Target, ribosomal RNA small subunit methyltransferase G from Rhodobacterales: MLEKWSPKINLVAKSTLSDGWNRHIIDSAQVFDLRQQDTGLWADLGAGGGFPGLVVAILAHELAPEMKVALVESDQRKAVFLRSVLRETGVSADVKVARIEQLAPLEADILSARALADLPTLLSFAERHLAPTGQGVFLKGANWEKEVAAARESWKFDLAQRTSITDPNAVVLTIGELTHV

Starting minibinder, 63 residues: DERFRRRVERIIRNMREKVKNGSEEDKREFRRIEKKIREAMKAGNKVETILLATEMVLNFPFL

The site was a largely helical, hydrophobic patch of the target, including Trp21, Ile25, Phe51, Val55, Ile58, Leu59, Phe81 and Val85, bordered by His61, Glu62, Ser84, Glu88 and Thr89. The binder faced it mainly with its first and third helices and its C-terminal loop. All structures and binding outcomes here were computed, and none was measured. Each candidate carried swaps in the reference, the best binder so far, initially the starting sequence.

The first candidate changed phenylalanine 4 to lysine and glutamate 48 to phenylalanine. Phe4 had rested against target Glu62, while Glu48 grazed target Val12 and Thr16. Computed binding went down sharply. The binder could not be placed reliably, leaving no contacts to explain the loss or implicate either swap.

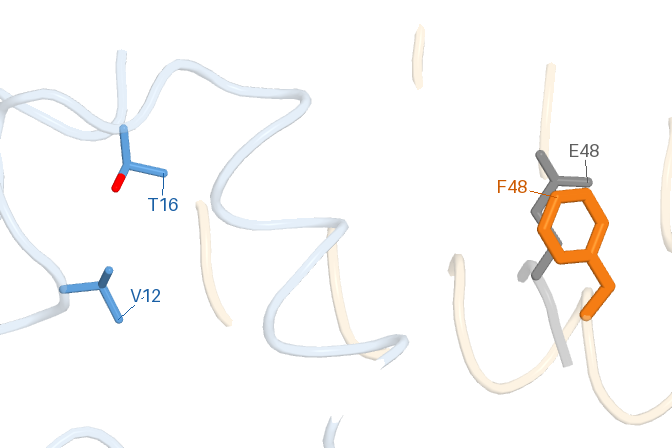
Glutamate 48 to phenylalanine near target Val12 and Thr16, with the old side chain gray, the new one orange and target residues blue. Dashes in these pictures mark polar contacts in a single prediction; the text counts only contacts that most of the models share.

Lysine 46 to tyrosine replaced a third-helix residue that lay against target Glu62 and formed a salt bridge with it. This was expected to reduce affinity greatly. The tyrosine found no stable partner, and binder Leu51 lost target Leu59, although binder Asn59 gained target Trp21. A neutral ring probably suited this acidic edge less than a flexible cation.

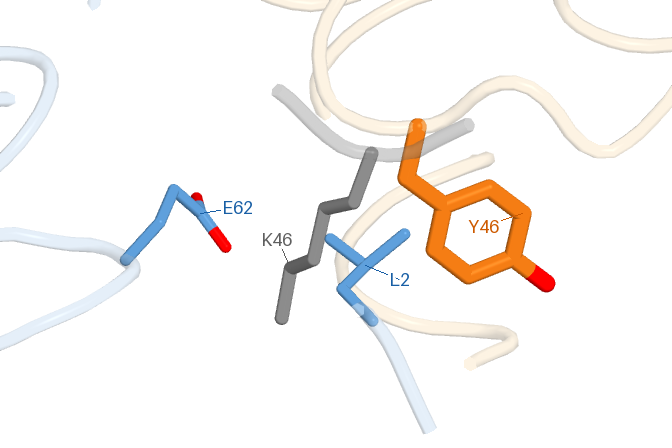
Lysine 46 to tyrosine, with target Leu2 and Glu62.

Arginine 7 to leucine altered a first-helix residue that salt-bridged to target Glu62 and hydrogen-bonded to target His61 and the Thr89 backbone. The candidate was expected to be a much weaker binder. Its position on the target was uncertain, so the cause was too, but a hydrophobic side chain may have fitted this polar rim poorly.

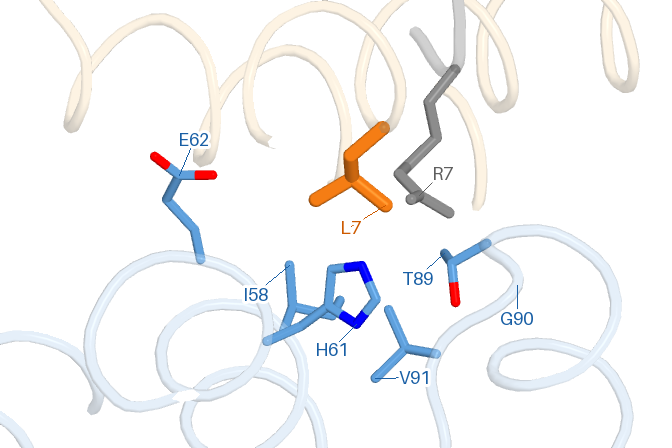
Arginine 7 to leucine, with target His61, Glu62 and Thr89.

In the second helix, lysine 36 to methionine replaced a side chain that touched target Thr16 and hydrogen-bonded to its backbone. Computed binding stayed about level, and the swap was not kept. Methionine preserved the touch without the bond, suggesting that the bond contributed little.

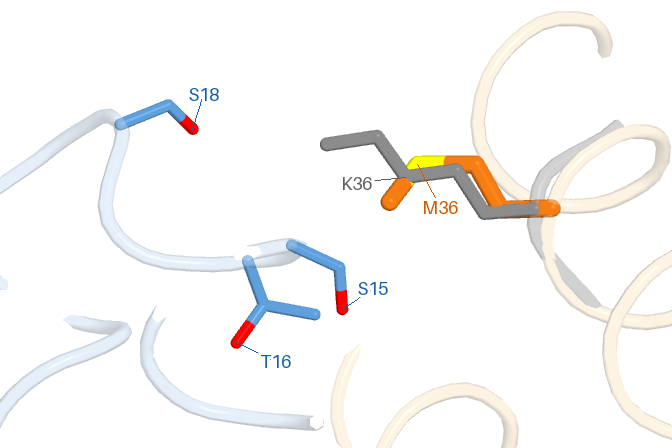
Lysine 36 to methionine, with target Ser15, Thr16 and Ser18.

Proline 61 to isoleucine changed a C-terminal loop residue that sat against target Phe81. Computed binding went up, and this became the reference. Ile61 lay along target Ser84, Val85 and Glu88, probably covering that helix better than the compact proline. Binder Asn14 gained a hydrogen bond to target Glu88 as binder Lys18 lost its salt bridge there, and binder Lys46 stopped leaning on target Glu62.

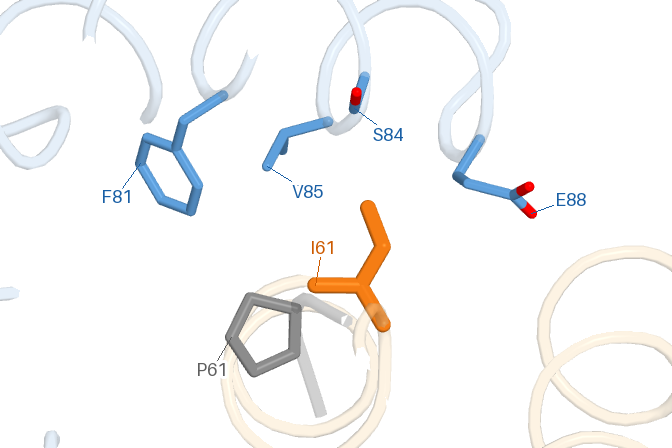
Proline 61 to isoleucine, with target Phe81, Ser84, Val85 and Glu88.

The next candidate paired leucine 51 to phenylalanine with leucine 58 to alanine, both in the third helix. Leu51 had touched target Val12, Ile25, Ala29 and Leu59, and Leu58 target Trp21, Phe51, Phe81 and Val85. A large drop in affinity was predicted. The ring reached further across the patch, the alanine lost target Phe51 and Val85, and the binder shifted, parting its Phe4 and Arg7 from target Glu62. Added bulk, a new cavity or both could have unseated the helix.

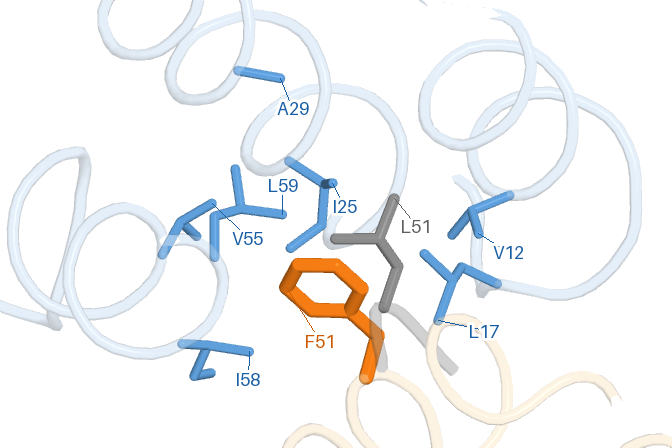
Leucine 51 to phenylalanine, with target Val12, Leu17, Ile25, Val55, Ile58 and Leu59.

Arginine 7 to threonine came with asparagine 45 to isoleucine. Arg7 had engaged target His61 and Glu62, while Asn45, in a loop, only brushed target Leu11. Computed binding fell steeply. Thr7 held no lasting contact, Ile45 met target Gln30 and Ile165, and the binder moved, pulling its Leu51 off target Leu59 and its Leu58 off target Phe81. Either swap might have driven the movement.

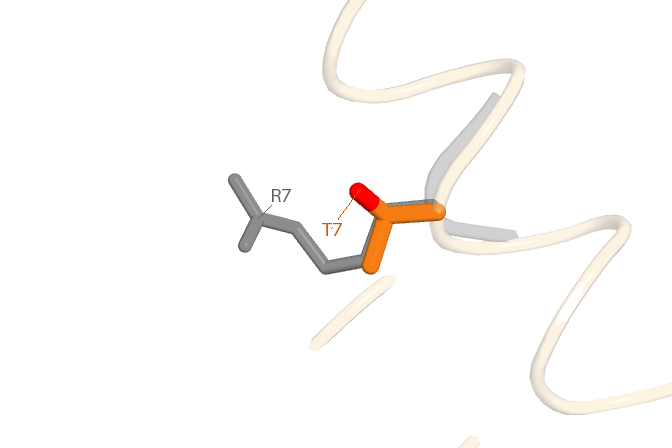
Arginine 7 to threonine, with the old binder overlaid on the new pose and no target residue near enough to draw.

Another candidate combined arginine 7 to lysine, at the contact with target His61 and Glu62, and asparagine 14 to tyrosine, at the hydrogen bond to target Glu88. It was expected to bind far more weakly. Lys7 kept the salt bridge and hydrogen-bonded to His61, whereas Tyr14 merely rested on Glu88. The lost bond may have mattered, but the swaps were not separated; keeping a positive charge at position 7 was not enough.

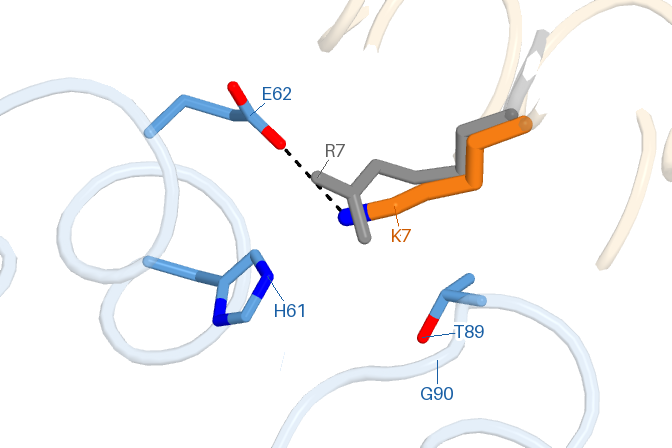
Arginine 7 to lysine, with target His61, Glu62 and Thr89.

Glutamate 55 to valine was tried with leucine 58 to tryptophan. Glu55 had touched target Leu17 and Trp21 and hydrogen-bonded to Ser18, while Leu58 sat among the target's aromatic rings. Predicted affinity dropped substantially. Val55 met target Trp21, Asn22 and Ile25, and Trp58 reached target Gly50 and Leu54 and bonded to the Gly49 backbone. However, binder Ile50 lost target Leu59 and Glu62. The large indole may have levered the helix away, or the Ser18 bonds may have been missed.

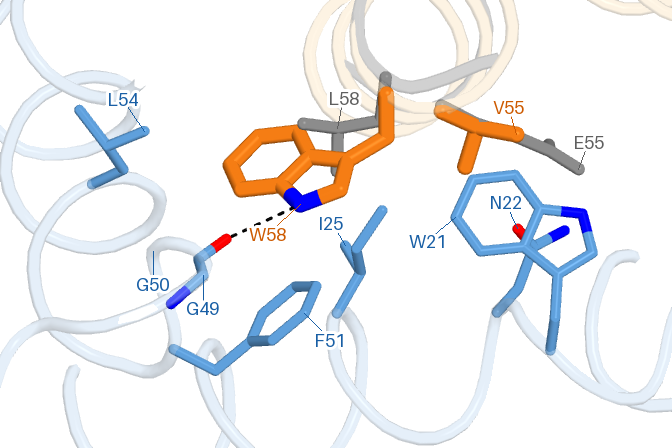
Leucine 58 to tryptophan and glutamate 55 to valine, with target Trp21, Asn22, Ile25, Gly49 and Phe51.

Asparagine 45 to glutamine accompanied leucine 58 to isoleucine. Asn45 had skimmed target Leu11, and Leu58 had contacted target Trp21, Phe51, Phe81 and Val85. Computed binding went far down. The binder adopted a different pose, with Gln45 lacking a regular partner and Ile58 retaining only Trp21. Branching near the backbone possibly fitted this pocket badly, though neither swap was tested alone.

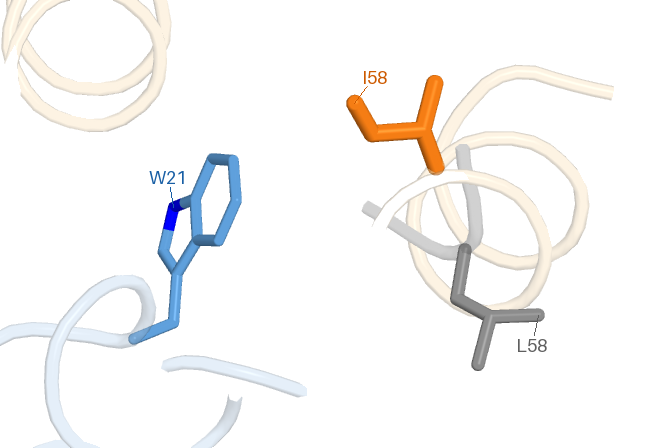
Leucine 58 to isoleucine near target Trp21, with the old binder overlaid on the new pose.

Isoleucine 11 to phenylalanine and valine 47 to alanine replaced residues touching target Thr89 and Lys8, respectively. The pair was expected to reduce affinity markedly. Phe11 only grazed target Glu88 and Thr89, and Ala47 target Ile9. Binder Asn14 lost its bond to Glu88, and binder Leu58 left target Phe81. Both new side chains seemed to fit more loosely, despite the greater size of one.

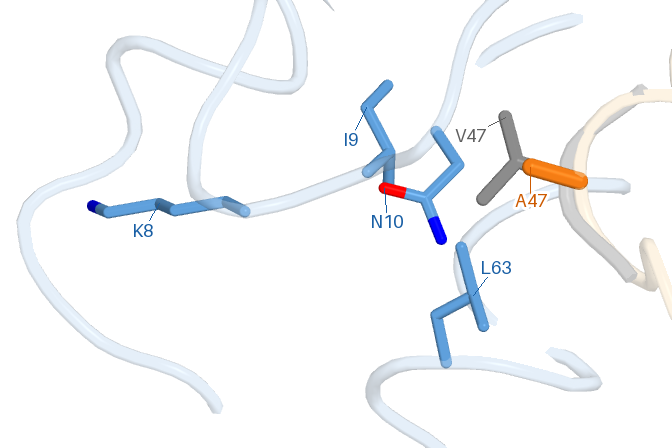
Valine 47 to alanine, with target Lys8, Ile9, Asn10 and Leu63.

Arginine 7 to glutamate reversed the charge beside target His61 and Glu62, while isoleucine 61 to valine shortened the residue on target Ser84, Val85 and Glu88. Computed binding hardly changed, and the reference stayed. Glu7 sat near the like-charged Glu62, Val61 lost Val85, and binder Lys46 leaned on Glu62 again. The contacts did not explain this tolerance, which suggested that the Arg7 salt bridge was dispensable here.

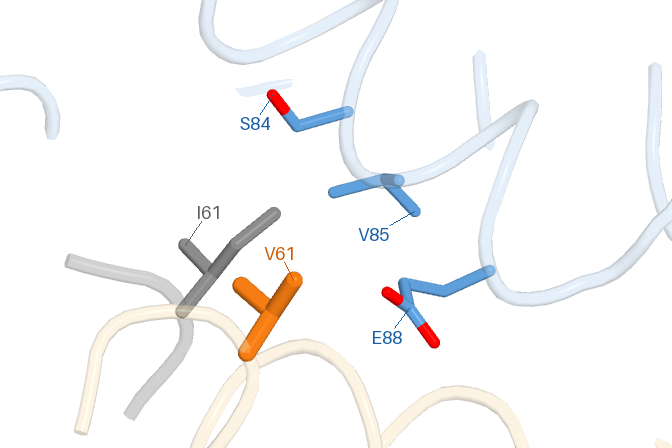
Isoleucine 61 to valine, with target Ser84, Val85 and Glu88.

Valine 47 to alanine returned alongside threonine 54 to serine, trimming third-helix residues that touched target Lys8 and Ile58, respectively. The result was expected to be a much weaker binder. Ala47 had no consistent contact, Ser54 scarcely reached target Ile25 and Ile58, and binder Leu58 lost target Phe81. Together the smaller residues probably left the interface underfilled.

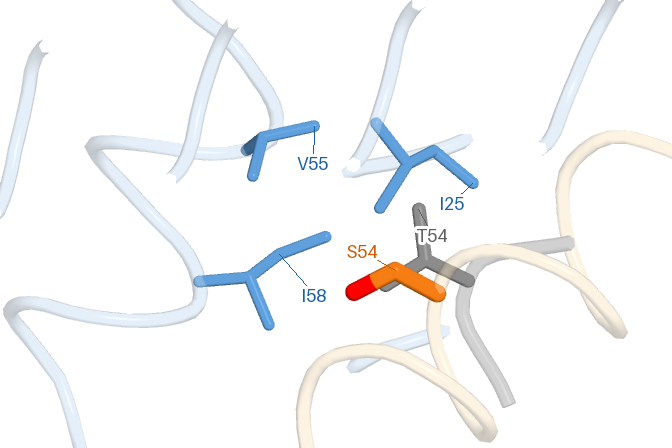
Threonine 54 to serine, with target Ile25, Val55 and Ile58.

Glutamate 48 to leucine removed a side chain that touched and hydrogen-bonded to target Thr16. Predicted affinity was essentially unchanged, so the swap was left behind. Leu48 settled against target Val12, apparently trading a polar contact for a hydrophobic one of similar worth.

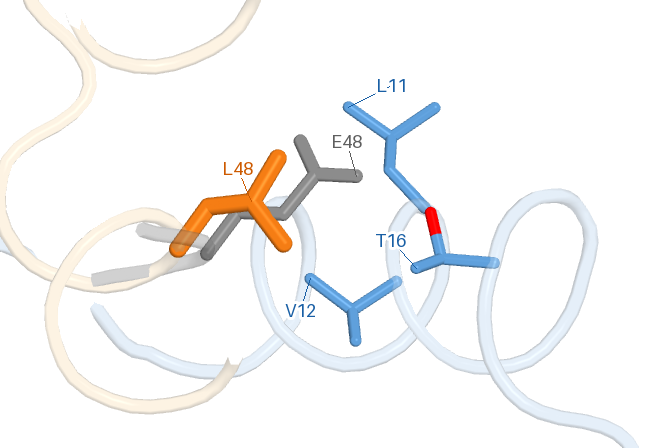
Glutamate 48 to leucine, with target Leu11, Val12 and Thr16.

Valine 57 to tyrosine was paired with phenylalanine 62 to histidine. Val57 had nestled against target Val85 and Thr89, and the binder's Phe62 against target Phe81. Computed binding declined sharply. Tyr57 met target Val85 and Glu88, while His62 kept only slight contact with Phe81. The binder shifted, and its first helix lost contacts with target Glu62 and Thr89. Crowding at 57, weaker ring contact at 62 or both were plausible causes.

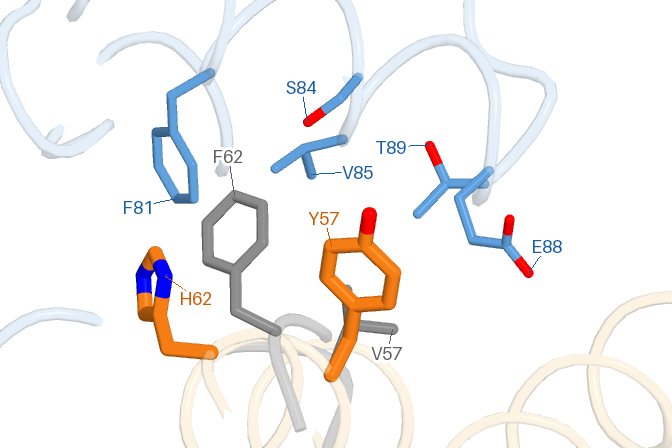
Valine 57 to tyrosine and phenylalanine 62 to histidine, with target Phe81, Val85, Glu88 and Thr89.

Threonine 54 to isoleucine came with isoleucine 61 to methionine. Thr54 had touched target Ile58, and Ile61 target Ser84, Val85 and Glu88. These swaps were expected to enhance affinity, and both entered the reference. Ile54 spanned target Ile25, Val55 and Ile58, while Met61 kept Ser84 and Val85. Replacing a hydroxyl with hydrocarbon in this greasy patch was a likely benefit, but neither swap could be credited alone.

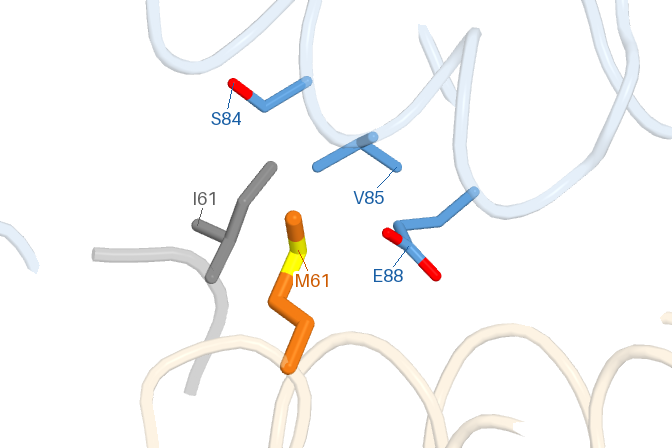
Isoleucine 61 to methionine, with target Ser84, Val85 and Glu88.

Arginine 7 to leucine was then combined with isoleucine 54 to phenylalanine. Arg7 had salt-bridged to target Glu62, and Ile54 had covered target Ile25, Val55 and Ile58. Computed binding went down heavily. Leu7 just brushed target Thr89. Phe54 added target Phe51, Leu54 and Val85, while binder Leu51 lost target Ala29. Since leucine at 7 had already lowered predicted binding alone, the ring's own effect remained unclear.

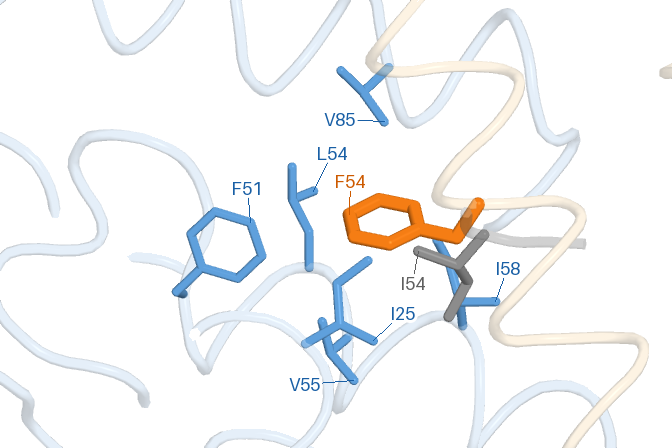
Isoleucine 54 to phenylalanine, with target Ile25, Phe51, Leu54, Val55, Ile58 and Val85.

Leucine 58 to tyrosine changed the residue lying against target Trp21, Phe51 and Phe81. The candidate was expected to bind about as well as the reference and was not adopted. Tyr58 kept those partners and hydrogen-bonded to the target's Gly49 backbone. The pocket seemed to accept this ring, with the new bond perhaps only repaying the cost of burying a hydroxyl.

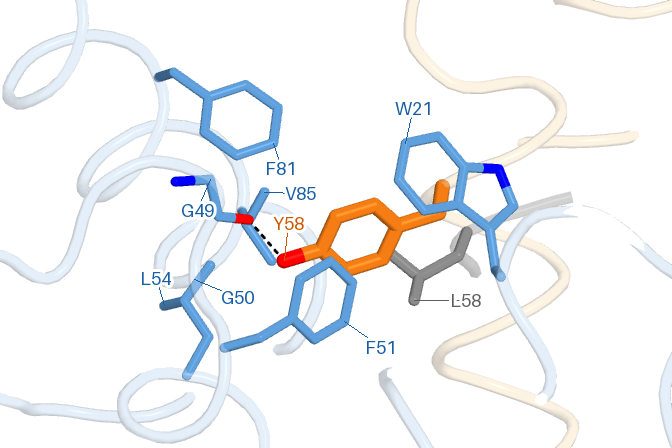
Leucine 58 to tyrosine, with target Trp21, Gly49, Phe51 and Phe81.

The best design overall differed from the start by threonine 54 to isoleucine and proline 61 to methionine. Its interface was confidently modelled, and it was expected to be a much stronger binder than the starting one.

Final sequence: DERFRRRVERIIRNMREKVKNGSEEDKREFRRIEKKIREAMKAGNKVETILLAIEMVLNFMFL

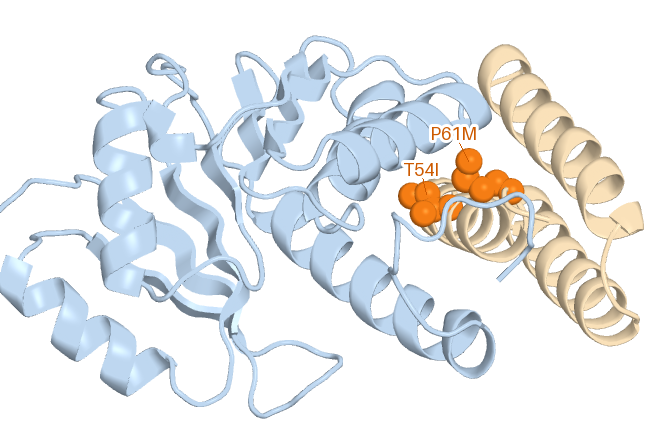
The final complex, with the target pale blue, the binder pale orange and side chains that differ from the start as orange spheres.

The predictions favored a well-fitted hydrophobic face on the binder's third helix. Its Ile50, Leu51 and Ile54 covered the target patch of Ile25, Ala29, Val55, Ile58 and Leu59. Binder position 58 took leucine or tyrosine against target Trp21, Phe51 and Phe81. In the binder's loop, isoleucine or methionine at 61 suited target Ser84 and Val85, while Phe62 met target Phe81. At the rim, binder Phe4, Arg7 and Ile11 lay against target Glu62 and Thr89. Arg7 and Lys46 were the safest choices at their positions, although glutamate at 7 was tolerated in one pairing. Binder positions 36 and 48 accepted methionine and leucine without predicted gain.

The clearest swaps to avoid were leucine at binder position 7 and tyrosine at 46. Paired swaps also argued, less directly, against shrinking binder residues 47, 54 or 58, against isoleucine or tryptophan at 58, and against rings at 11, 51 or 57. Reaching more of the target did not by itself raise computed binding; the favored designs filled the hydrophobic patch while leaving the binder seated as before.